Designing an antibody against an F5/8 type C domain

How does an antibody grip a surface made mostly of loops? This site, on an F5/8 type C domain-containing protein from Actinomycetes, mixes aromatic rings, exposed backbone and charges of both signs. A binder has to cover the rings without leaving the polar groups between them unpartnered. All structures and binding effects described here come from computation, not measurement.

The target sequence: MALGRPTTASTYQSDGYGGCPCTPALATDGRNDTRWASTWADPQWLQVDLGSVRQLGHAQLVWESAYGKAYTIKVSDDGQNWRTAYATSSGDGGVDDFDLSASGRYVRLELTRRGTGYGYSLFHFGVHG

The starting antibody Fv: VH: QVQLVQSGAEVKKPGASVKVSCKASGYTDTGDEAHWVRQAPGQGLEWMGTIFVTVGDTNYAQKFQGRVSMTRDTSTSTVYMELSSLRYEDTAVYYCARLKEPDEDEEESTEGIILEYWGQGTLVTVSS VL: QSVLTQPASVSGSPGQSITISCTGTSSDVEGLAYVSWYQQHPGKAPKLMIYEVSKRPSGVSSRFSGSKSGNTASLTISGLQAEDEADYYCFSPAGYYTNVFGGGTKLTVL

This is the structural model for those sequences.
């Protein structure tokens, strides 16, 4: 659902290191060798516009080393009014797979606690029905 | 509260290896990374690399690629730095450092890499 | 490439103010906005004095302050005291999971 969809974020690393600029679109391009990476701060967010209201059954996060320890998946029909679909304070990096039971057009990953001192680094953000 | 205790001083010959340990205690939130920094006599601080404790990933300064290995033992809250093919210029004090813990107060965020906690240092002397 | 340049030494008299500069390159270091400063006395481990450009950890004297303008971060010590005589290092995240210290500045209190 998210593949190739418009993706925005709070910040991203624009330098040439590690394949940057590490823009938000690189988290939703279907590749696990490109990444979105934020600046070295909390909080951060990454958001995908699915184009229409969709039923959401599953999400996947594929982290590089700099994972999110605490984060929330929020959904919205209008980009203004948000509902929580998933939350954790115990993220452990690698591949995070989890079920959703929600509908929405906009899917926002809200990241409140970095697992490392580096900016969040995300190879893939997937959303499925 | 937070304390980092390193292994004792070492004397090594050129070509040998050394492994320095750093045990952490007193953390209220286990930081996921440890940094290694060295200081040759009369010189400045030199960042060597990071180990991410949860995932086991490492990132090393280019200068040390191929000679340094950082590992961890989560059951003892201990990280290790091993430097191989030692040279005379590797004589230095080796420090481990860990990040400032997040403030409990929501008014302030912690940004960047902030080395609040330091071990006492381990002198490694390379001599014939 | 050297990322963080500091003067090798600075000096001042008791009661004066001094400033130590830390200059990065513009294209390779976005991390200067996250600079931290460390004080080191002979034979001791470094001590965190300033983080996030200008914040002081608990227990650090308000005589220590930090600022940033352009590509240069600065540590200012007011009301110099004999115990301020030490080496001072800036530090920032840099590049792909890397970090860098400045070359260090020896502060002498005359």
């Amino acid at each position: 659902m998210a593949l190739g969809r418009p993706t925005t974020a709070s910040t991203y690393q624009s330098d040439g290191y590690g394949g940057c600029p590490c823009t938000p679109a690189l988290a939703t391009d279907g590749r696990n060798d490109t990444r979105w990476a934020s600046t070295w701060a909390d909080p951060q967010w990454l958001q995908v516009d699915l184009g229409s209201v969709r039923q959401l059954g599953h999400a996947q996060l594929v982290w590089e080393s700099a994972y999110g320890k605490a984060y929330t998946i929020k959904v919205s029909d209008d980009g203004q009014n948000w509902r929580t679909a998933y939350a954790t304070s115990s993220g452990d990096g690698g591949v995070d797979d989890f079920d959703l039971s929600a509908s929405g057009r906009y899917v926002r990953l809200e990241l409140t606690r970095r697992g490392t001192g580096y900016g969040y680094s995300l190879f893939h953000f997937g959303v499925h029905g | 509260q937070v304390q980092l205790v390193q292994s004792g001083a070492e004397v090594k010959k050129p070509g040998a290896s050394v492994k320095v340990s750093c045990k952490a205690s007193g953390y209220t939130d286990t930081g996921d990374e440890a940094h290694w920094v060295r200081q040759a006599p009369g010189q400045g601080l030199e960042w060597m690399g990071t180990i991410f404790v949860t995932v086991g990933d490492t990132n090393y300064a280019q200068k040390f690629q191929g000679r340094v290995s950082m590992t961890r033992d989560t059951s003892t809250s201990t990280v290790y730095m091993e430097l191989s093919s030692l040279r005379y210029e590797d004589t230095a004090v080796y420090y481990c450092a860990r990040l400032k813990e997040p403030d409990e107060d929501e008014e302030e965020s912690t940004e960047g890499i902030i080395l609040e906690y330091w071990g006492q240092g381990t002198l490694v002397t390379v001599s014939s | 490439q050297s990322v963080l340049t500091q003067p090798a030494s600075v000096s001042g008299s008791p009661g004066q103010s001094i400033t130590i500069s830390c200059t990065g390159t513009s294209s390779d270091v976005e991390g200067l906005a996250y600079v931290s400063w460390y004080q080191q006395h002979p034979g001791k481990a470094p001590k965190l004095m300033i983080y996030e450009v200008s914040k002081r950890p608990s227990g650090v004297s308000s005589r220590f302050s930090g600022s940033k303008s352009g590509n240069t971060a600065s540590l200012t010590i007011s009301g110099l005291q004999a115990e301020d005589e030490a080496d001072y290092y800036c530090f920032s995240p840099a590049g792909y999971y890397t970090n860098v210290f400045g070359g260090g500045t020896k502060l002498t209190v005359l």

Numbering is sequential along each chain. Antibody residues are labeled heavy or light, and each round is made from, and compared with, the best design so far.

Round 1 tries heavy T50M + heavy F52I + light Y97M. Heavy Thr50 grazes target Tyr118, and heavy Phe52 rests on target Ser65, Thr116 and Tyr118. Light Tyr97 lies across target Glu64, Ser65, Ala66 and Tyr118, hydrogen bonding to Glu64, Tyr118 and the Ala66 backbone. Predicted affinity decreases sharply, and the mutations are dropped. No reliable binding geometry emerges, plausibly because two well-seated rings disappear together.

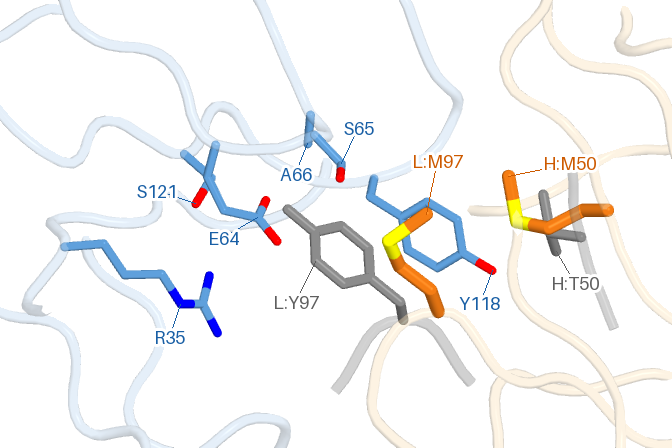
Light Y97M and heavy T50M near target Glu64, Ser65 and Tyr118, with old side chains gray, new ones orange and target residues blue. Dashes in these pictures mark polar contacts in a single prediction; the discussion ignores those that don't recur across predictions.

Round 2 pairs heavy F52R + light N99Q. Heavy Phe52 has the contacts just described, while light Asn99 touches and hydrogen bonds to target Tyr118. The pair is predicted to destabilize the complex severely and is discarded. The model cannot place the antibody confidently, but a flexible, charged arginine seems a poor substitute for a flat ring.

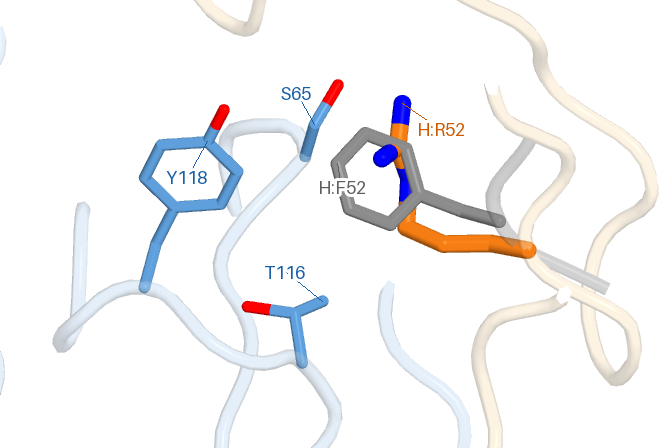
Heavy F52R beside target Ser65, Thr116 and Tyr118.

Round 3 combines heavy D57E + heavy I113V + light Y34G. Heavy Asp57 hydrogen bonds to target Ser65, heavy Ile113 sits against target Gly117 and Tyr118, and light Tyr34 meets target Trp40 while hydrogen bonding to Thr39. Predicted binding is reduced, so the starting design stays. The binding geometry is uncertain, though shrinking two side chains may leave the target's rings less covered.

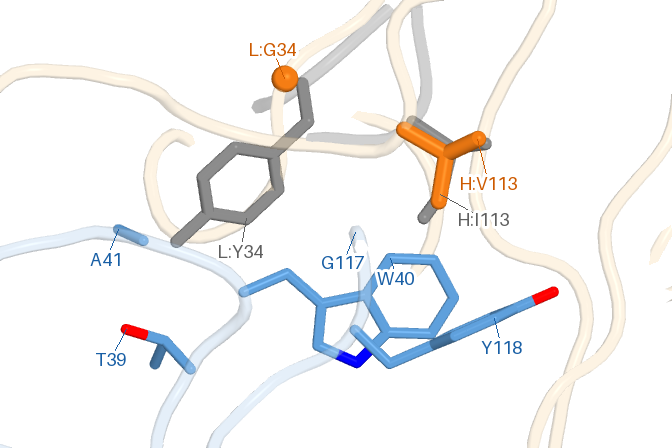
Heavy I113V and light Y34G around target Thr39, Trp40 and Tyr118.

Round 4 makes heavy V55N + light Y97W. Heavy Val55 only brushes target Asp92 and Gly93, whereas light Tyr97 is closely engaged along target Glu64 to Ala66. This is expected to hurt badly and is not kept. No dependable structure results. Tryptophan is aromatic, but it is bulkier and lacks the hydroxyl, which may matter in such a polar spot.

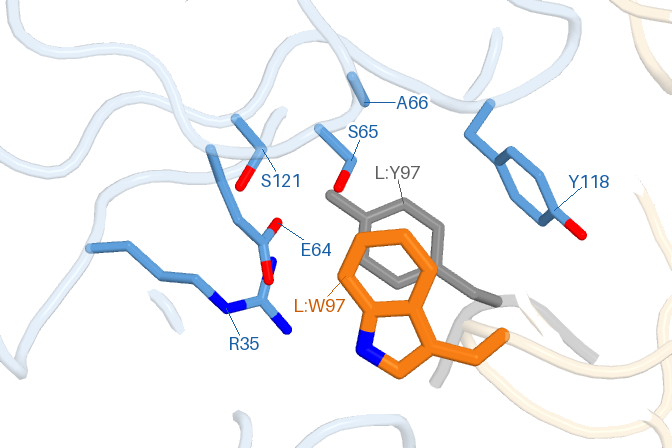
Light Y97W near target Glu64, Ser65, Ala66 and Tyr118.

Round 5 tests heavy V55S + light Y96F. Besides the loosely placed heavy Val55, this alters light Tyr96, which contacts target Tyr17, Gly18 and Arg35 and hydrogen bonds to Glu64. Predicted binding is essentially unchanged, and the starting design remains. Heavy Ser55 finds no lasting partner, and light Phe96 retains only target Gly18. That hydroxyl appears dispensable, unless the two mutations offset each other.

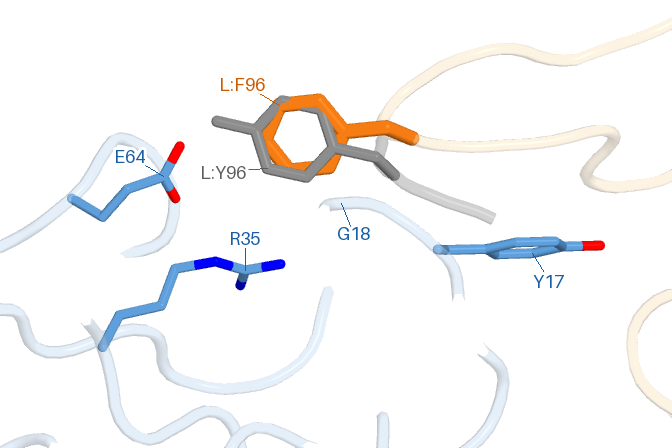
Light Y96F among target Tyr17, Gly18, Arg35 and Glu64.

Round 6 brings heavy F52N + heavy S109Y + light Y34F. Heavy Phe52 covers target Ser65, Thr116 and Tyr118, heavy Ser109 skims target Asp42, and light Tyr34 bridges target Thr39 and Trp40. Predicted affinity falls steeply, and the set is rejected. Without a trustworthy structure the cause is open, but loss of the heavy Phe52 ring is again a suspect.

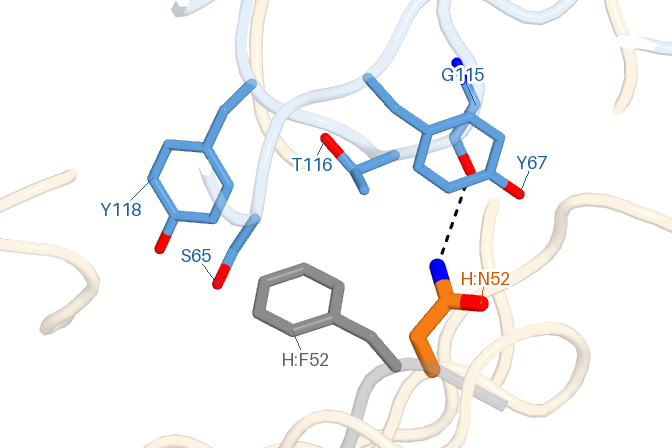
Heavy F52N near target Ser65, Thr116 and Tyr118.

Round 7 tries heavy V55K + heavy I113L. The valine sits just within reach of target Asp92 and Gly93, and the isoleucine leans on target Gly117 and Tyr118. The pair is predicted to stabilize the complex and becomes the best design so far. Heavy Lys55 lies along Asp92 and Gly93 and forms a salt bridge with the aspartate. Heavy Leu113 makes only faint contact, and a few interactions elsewhere lapse. The charge pairing is the likelier source of the gain, although neither mutation is tested alone.

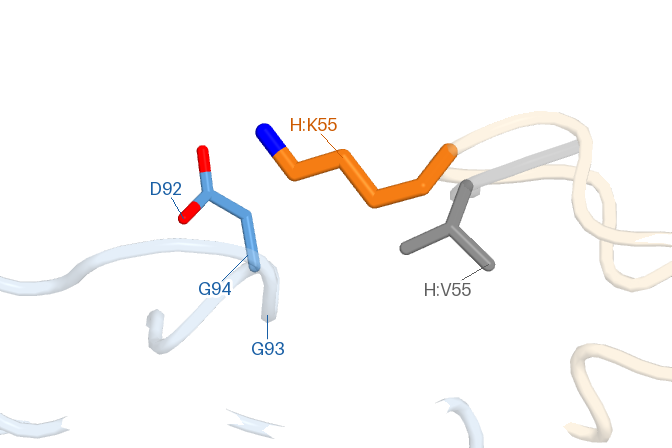
Heavy V55K beside target Asp92, Gly93 and Gly94.

Round 8 makes heavy S109Q + heavy E111V + light Y97W. Heavy Ser109 now grazes target Trp40 and Arg114, heavy Glu111 has no stable partner, and light Tyr97 hydrogen bonds to target Glu64 and the Ala66 backbone. Predicted binding is greatly reduced, and the mutations are dropped. Heavy Gln109 adds backbone hydrogen bonds to target Asp42 and Arg114, while light Trp97 keeps Glu64 but loses the Ala66 bond. Since Y97W also features in round 4, it is a plausible culprit.

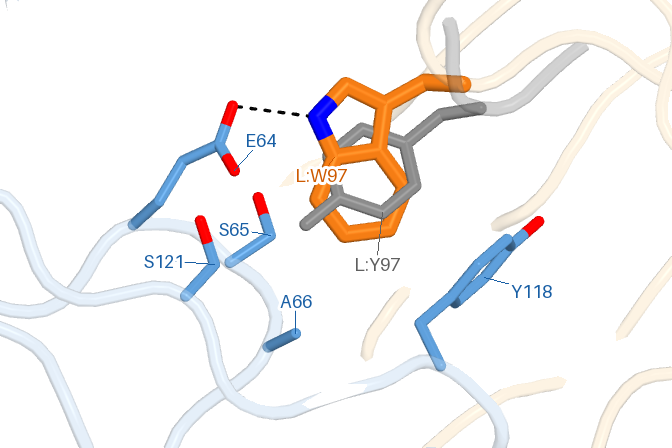
Light Y97W against target Glu64, Ser65, Ala66 and Tyr118.

Round 9 pairs heavy D32R + heavy E111G. Heavy Asp32 touches and hydrogen bonds to target Tyr67, and its backbone pairs with target Gly115. Heavy Glu111 remains unengaged. Predicted affinity increases, and both mutations are carried forward. Heavy Arg32 gives up those contacts and approaches the like charge of target Arg114, so its contacts do not explain the gain. Glycine may let the CDR-H3 loop settle, since neighboring heavy Gly112 gains a backbone hydrogen bond with target Gly117.

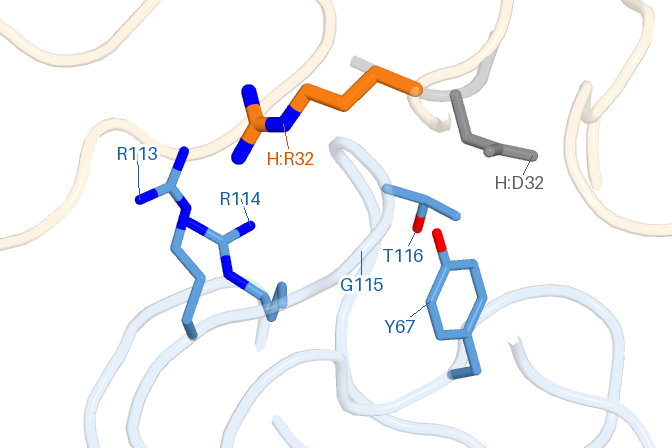
Heavy D32R near target Tyr67, Arg114 and Gly115.

Round 10 tests heavy G31F + heavy D57N. Heavy Gly31 lies at the fringe of target Tyr67 and Gly115, and heavy Asp57 hydrogen bonds to target Ser65. The pair is expected to hurt substantially and is set aside. Heavy Asn57 preserves the bond, heavy Phe31 finds no settled contact, and heavy Glu33 slips off target Thr116. These modest shifts hardly account for so large a drop.

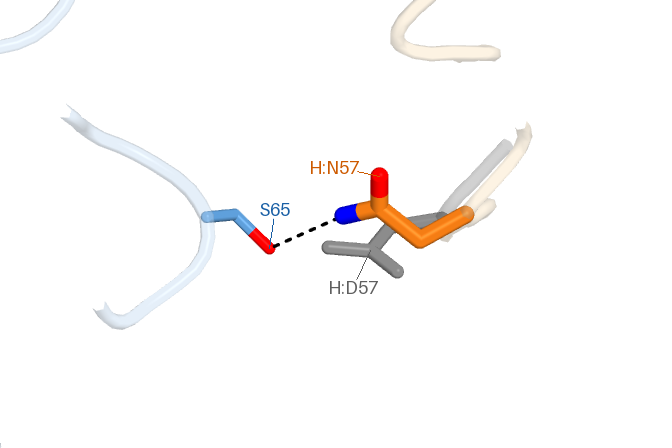
Heavy D57N beside target Ser65.

Round 11 combines heavy R32V + light G95R. Heavy Arg32 sits near target Arg114, and light Gly95 just reaches target Tyr17. The combination is predicted to destabilize the complex strongly and is discarded. No convincing binding geometry is found. Removing a like charge ought to be harmless, so perhaps arginine crowds the CDR-L3 loop where glycine fit.

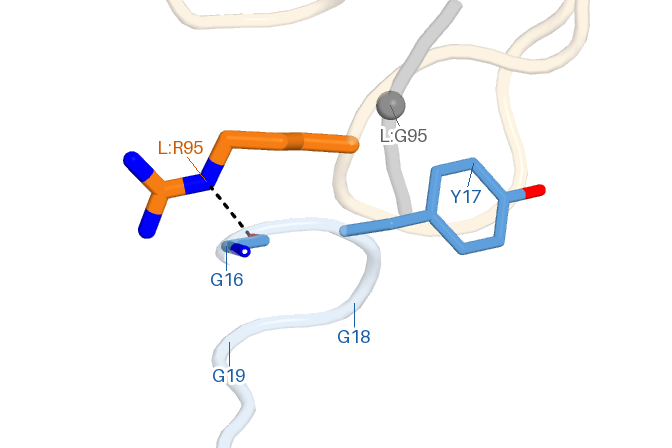
Light G95R near target Gly16, Tyr17 and Gly18.

Round 12 makes heavy G31I + heavy L99I. Heavy Gly31 borders target Tyr67 and Gly115, while heavy Leu99 brushes target Thr116 and Gly117. Predicted affinity decreases markedly, and neither is kept. The isoleucines contribute little contact, and heavy Asp29 loses its salt bridges to target Lys69 and Arg113. Branching close to the backbone may push the loops out of position.

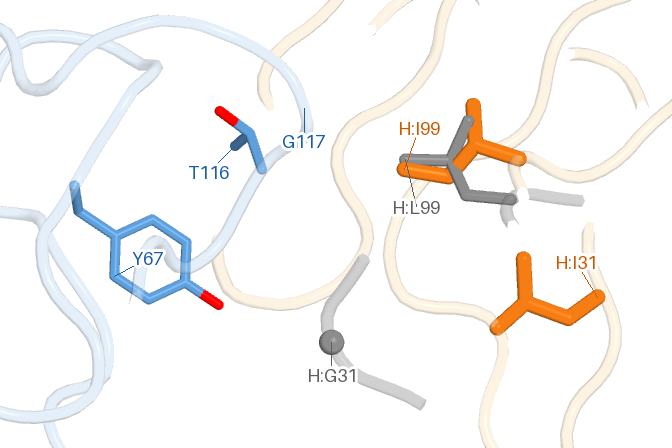
Heavy L99I and heavy G31I near target Tyr67, Thr116 and Gly117.

Round 13 tries heavy G31F + heavy T54N + heavy E104L. Heavy Gly31 is still peripheral, heavy Thr54 rests on target Tyr67 and hydrogen bonds to the target Asp92 backbone, and heavy Glu104 has no consistent contact. Predicted binding is improved, and all three are adopted. Heavy Asn54 does the threonine's job, heavy Leu104 stays unengaged, and heavy Asp29 lets go of target Arg113. Heavy Phe31 now lies against Asp92, unlike in round 10, suggesting that its fit depends on the accompanying mutations.

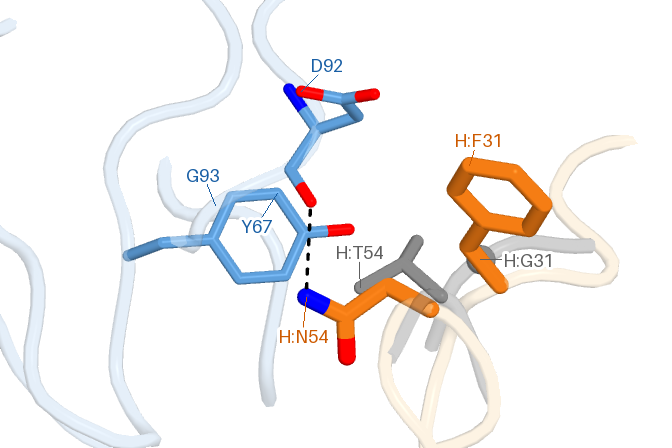
Heavy T54N and heavy G31F around target Tyr67, Asp92 and Gly93.

Round 14 brings heavy D57N + light D28T + light N99M. Heavy Asp57 hydrogen bonds to target Ser65, light Asp28 has no regular partner, and light Asn99 now only grazes target Tyr118. The set is expected to help and becomes the best design so far. Heavy Asn57 keeps its bond, light Thr28 and Met99 make slight contacts, and the light Ser27 backbone gains a hydrogen bond to target Tyr17. Heavy Leu113 also settles against target Trp40 and Gly117. The benefit may be indirect, and round 10 shows that D57N does not guarantee it.

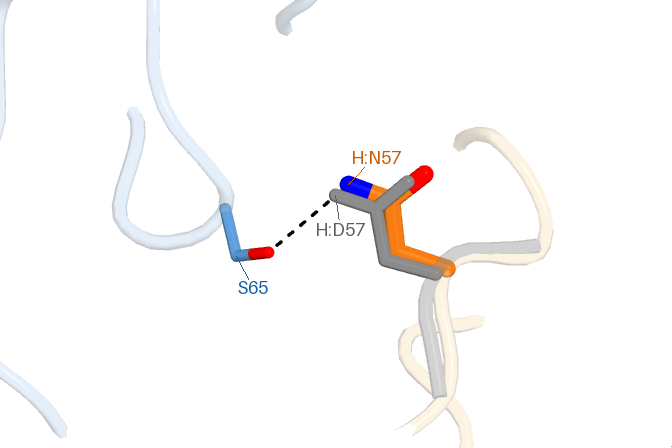
Heavy D57N next to target Ser65.

Round 15 pairs heavy E33Q + heavy G112T. Heavy Glu33 sits on target Thr116 and hydrogen bonds to the Gly117 backbone, while heavy Gly112 skims target Arg114 and Gly117. Predicted affinity decreases, and the pair is dropped. Heavy Gln33 keeps the bond but trades Thr116 for Tyr118, and heavy Thr112 meets target Trp40 and Gly117. The cost may lie nearby, where heavy Asp29 loses its salt bridge to target Lys69 and heavy Phe31 leaves target Asp92.

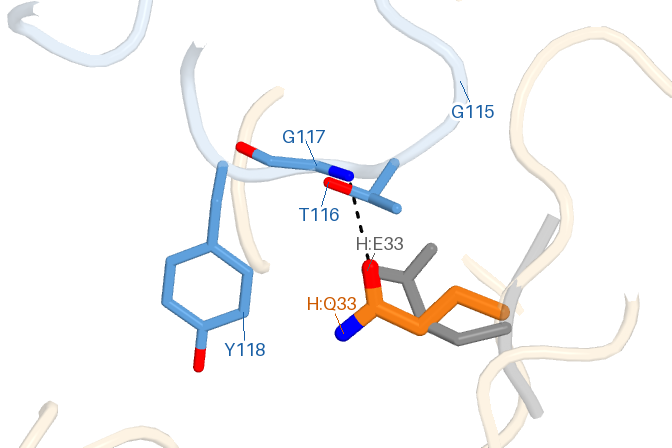
Heavy E33Q near target Thr116, Gly117 and Tyr118.

Round 16 tests heavy F52Q + light E30N. Heavy Phe52 still spans target Ser65, Thr116 and Tyr118, and light Glu30 lies against target Asp15. Predicted binding is much reduced, and the mutations are rejected. Light Asn30 gains hydrogen bonds to Asp15, but heavy Gln52 holds only Thr116, and heavy Asn57 loses its bond to Ser65. The ring probably both covers this patch and positions its neighbors.

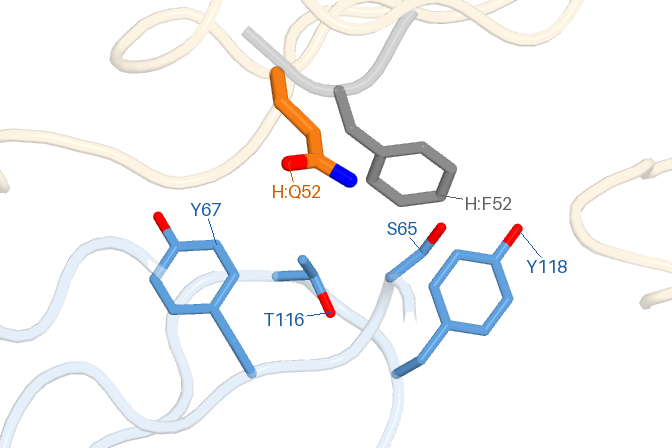
Heavy F52Q among target Ser65, Thr116 and Tyr118.

The best design overall comes from round 14, with predicted binding far better than at the start and a confidently modeled interface. It carries heavy G31F + D32R + T54N + V55K + D57N + E104L + E111G + I113L and light D28T + N99M.

Its sequence: VH: QVQLVQSGAEVKKPGASVKVSCKASGYTDTFREAHWVRQAPGQGLEWMGTIFVNKGNTNYAQKFQGRVSMTRDTSTSTVYMELSSLRYEDTAVYYCARLKEPDLDEEESTGGLILEYWGQGTLVTVSS VL: QSVLTQPASVSGSPGQSITISCTGTSSTVEGLAYVSWYQQHPGKAPKLMIYEVSKRPSGVSSRFSGSKSGNTASLTISGLQAEDEADYYCFSPAGYYTMVFGGGTKLTVL

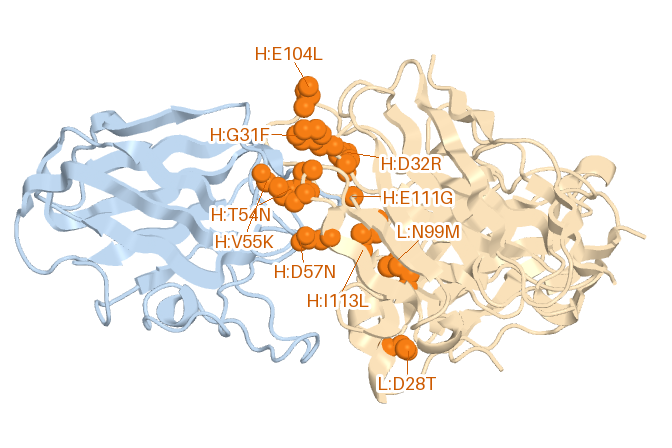
The whole final complex, with the target pale blue, the antibody pale orange and side chains that differ from the start as orange spheres.

What does this target want? With the caveat that mutations always come in groups, the predictions favor phenylalanine at heavy 52 and tyrosine at light 97, both against target Ser65 and Tyr118, with the tyrosine also hydrogen bonding to Glu64 and the Ala66 backbone. Every variant replacing either ring fares far worse, even with tryptophan at light 97. Target Trp40 appears to suit nonpolar cover from light Tyr34, light Pro93 and heavy Leu113.

Around that core, the predictions favor matched charges: lysine at heavy 55 for target Asp92, and aspartate at heavy 29 for target Lys69. Heavy 54 and 57 suit small hydrogen bonding side chains, and heavy Glu33 is worth keeping against target Thr116 and Gly117. Acidic residues with no steady partner can often go. The predictions argue against isoleucines together at heavy 31 and 99, and suggest caution in replacing glycine at light 95 or heavy 112. Above all, they discourage trading a well-seated ring for new hydrogen bonds at the edge of the site.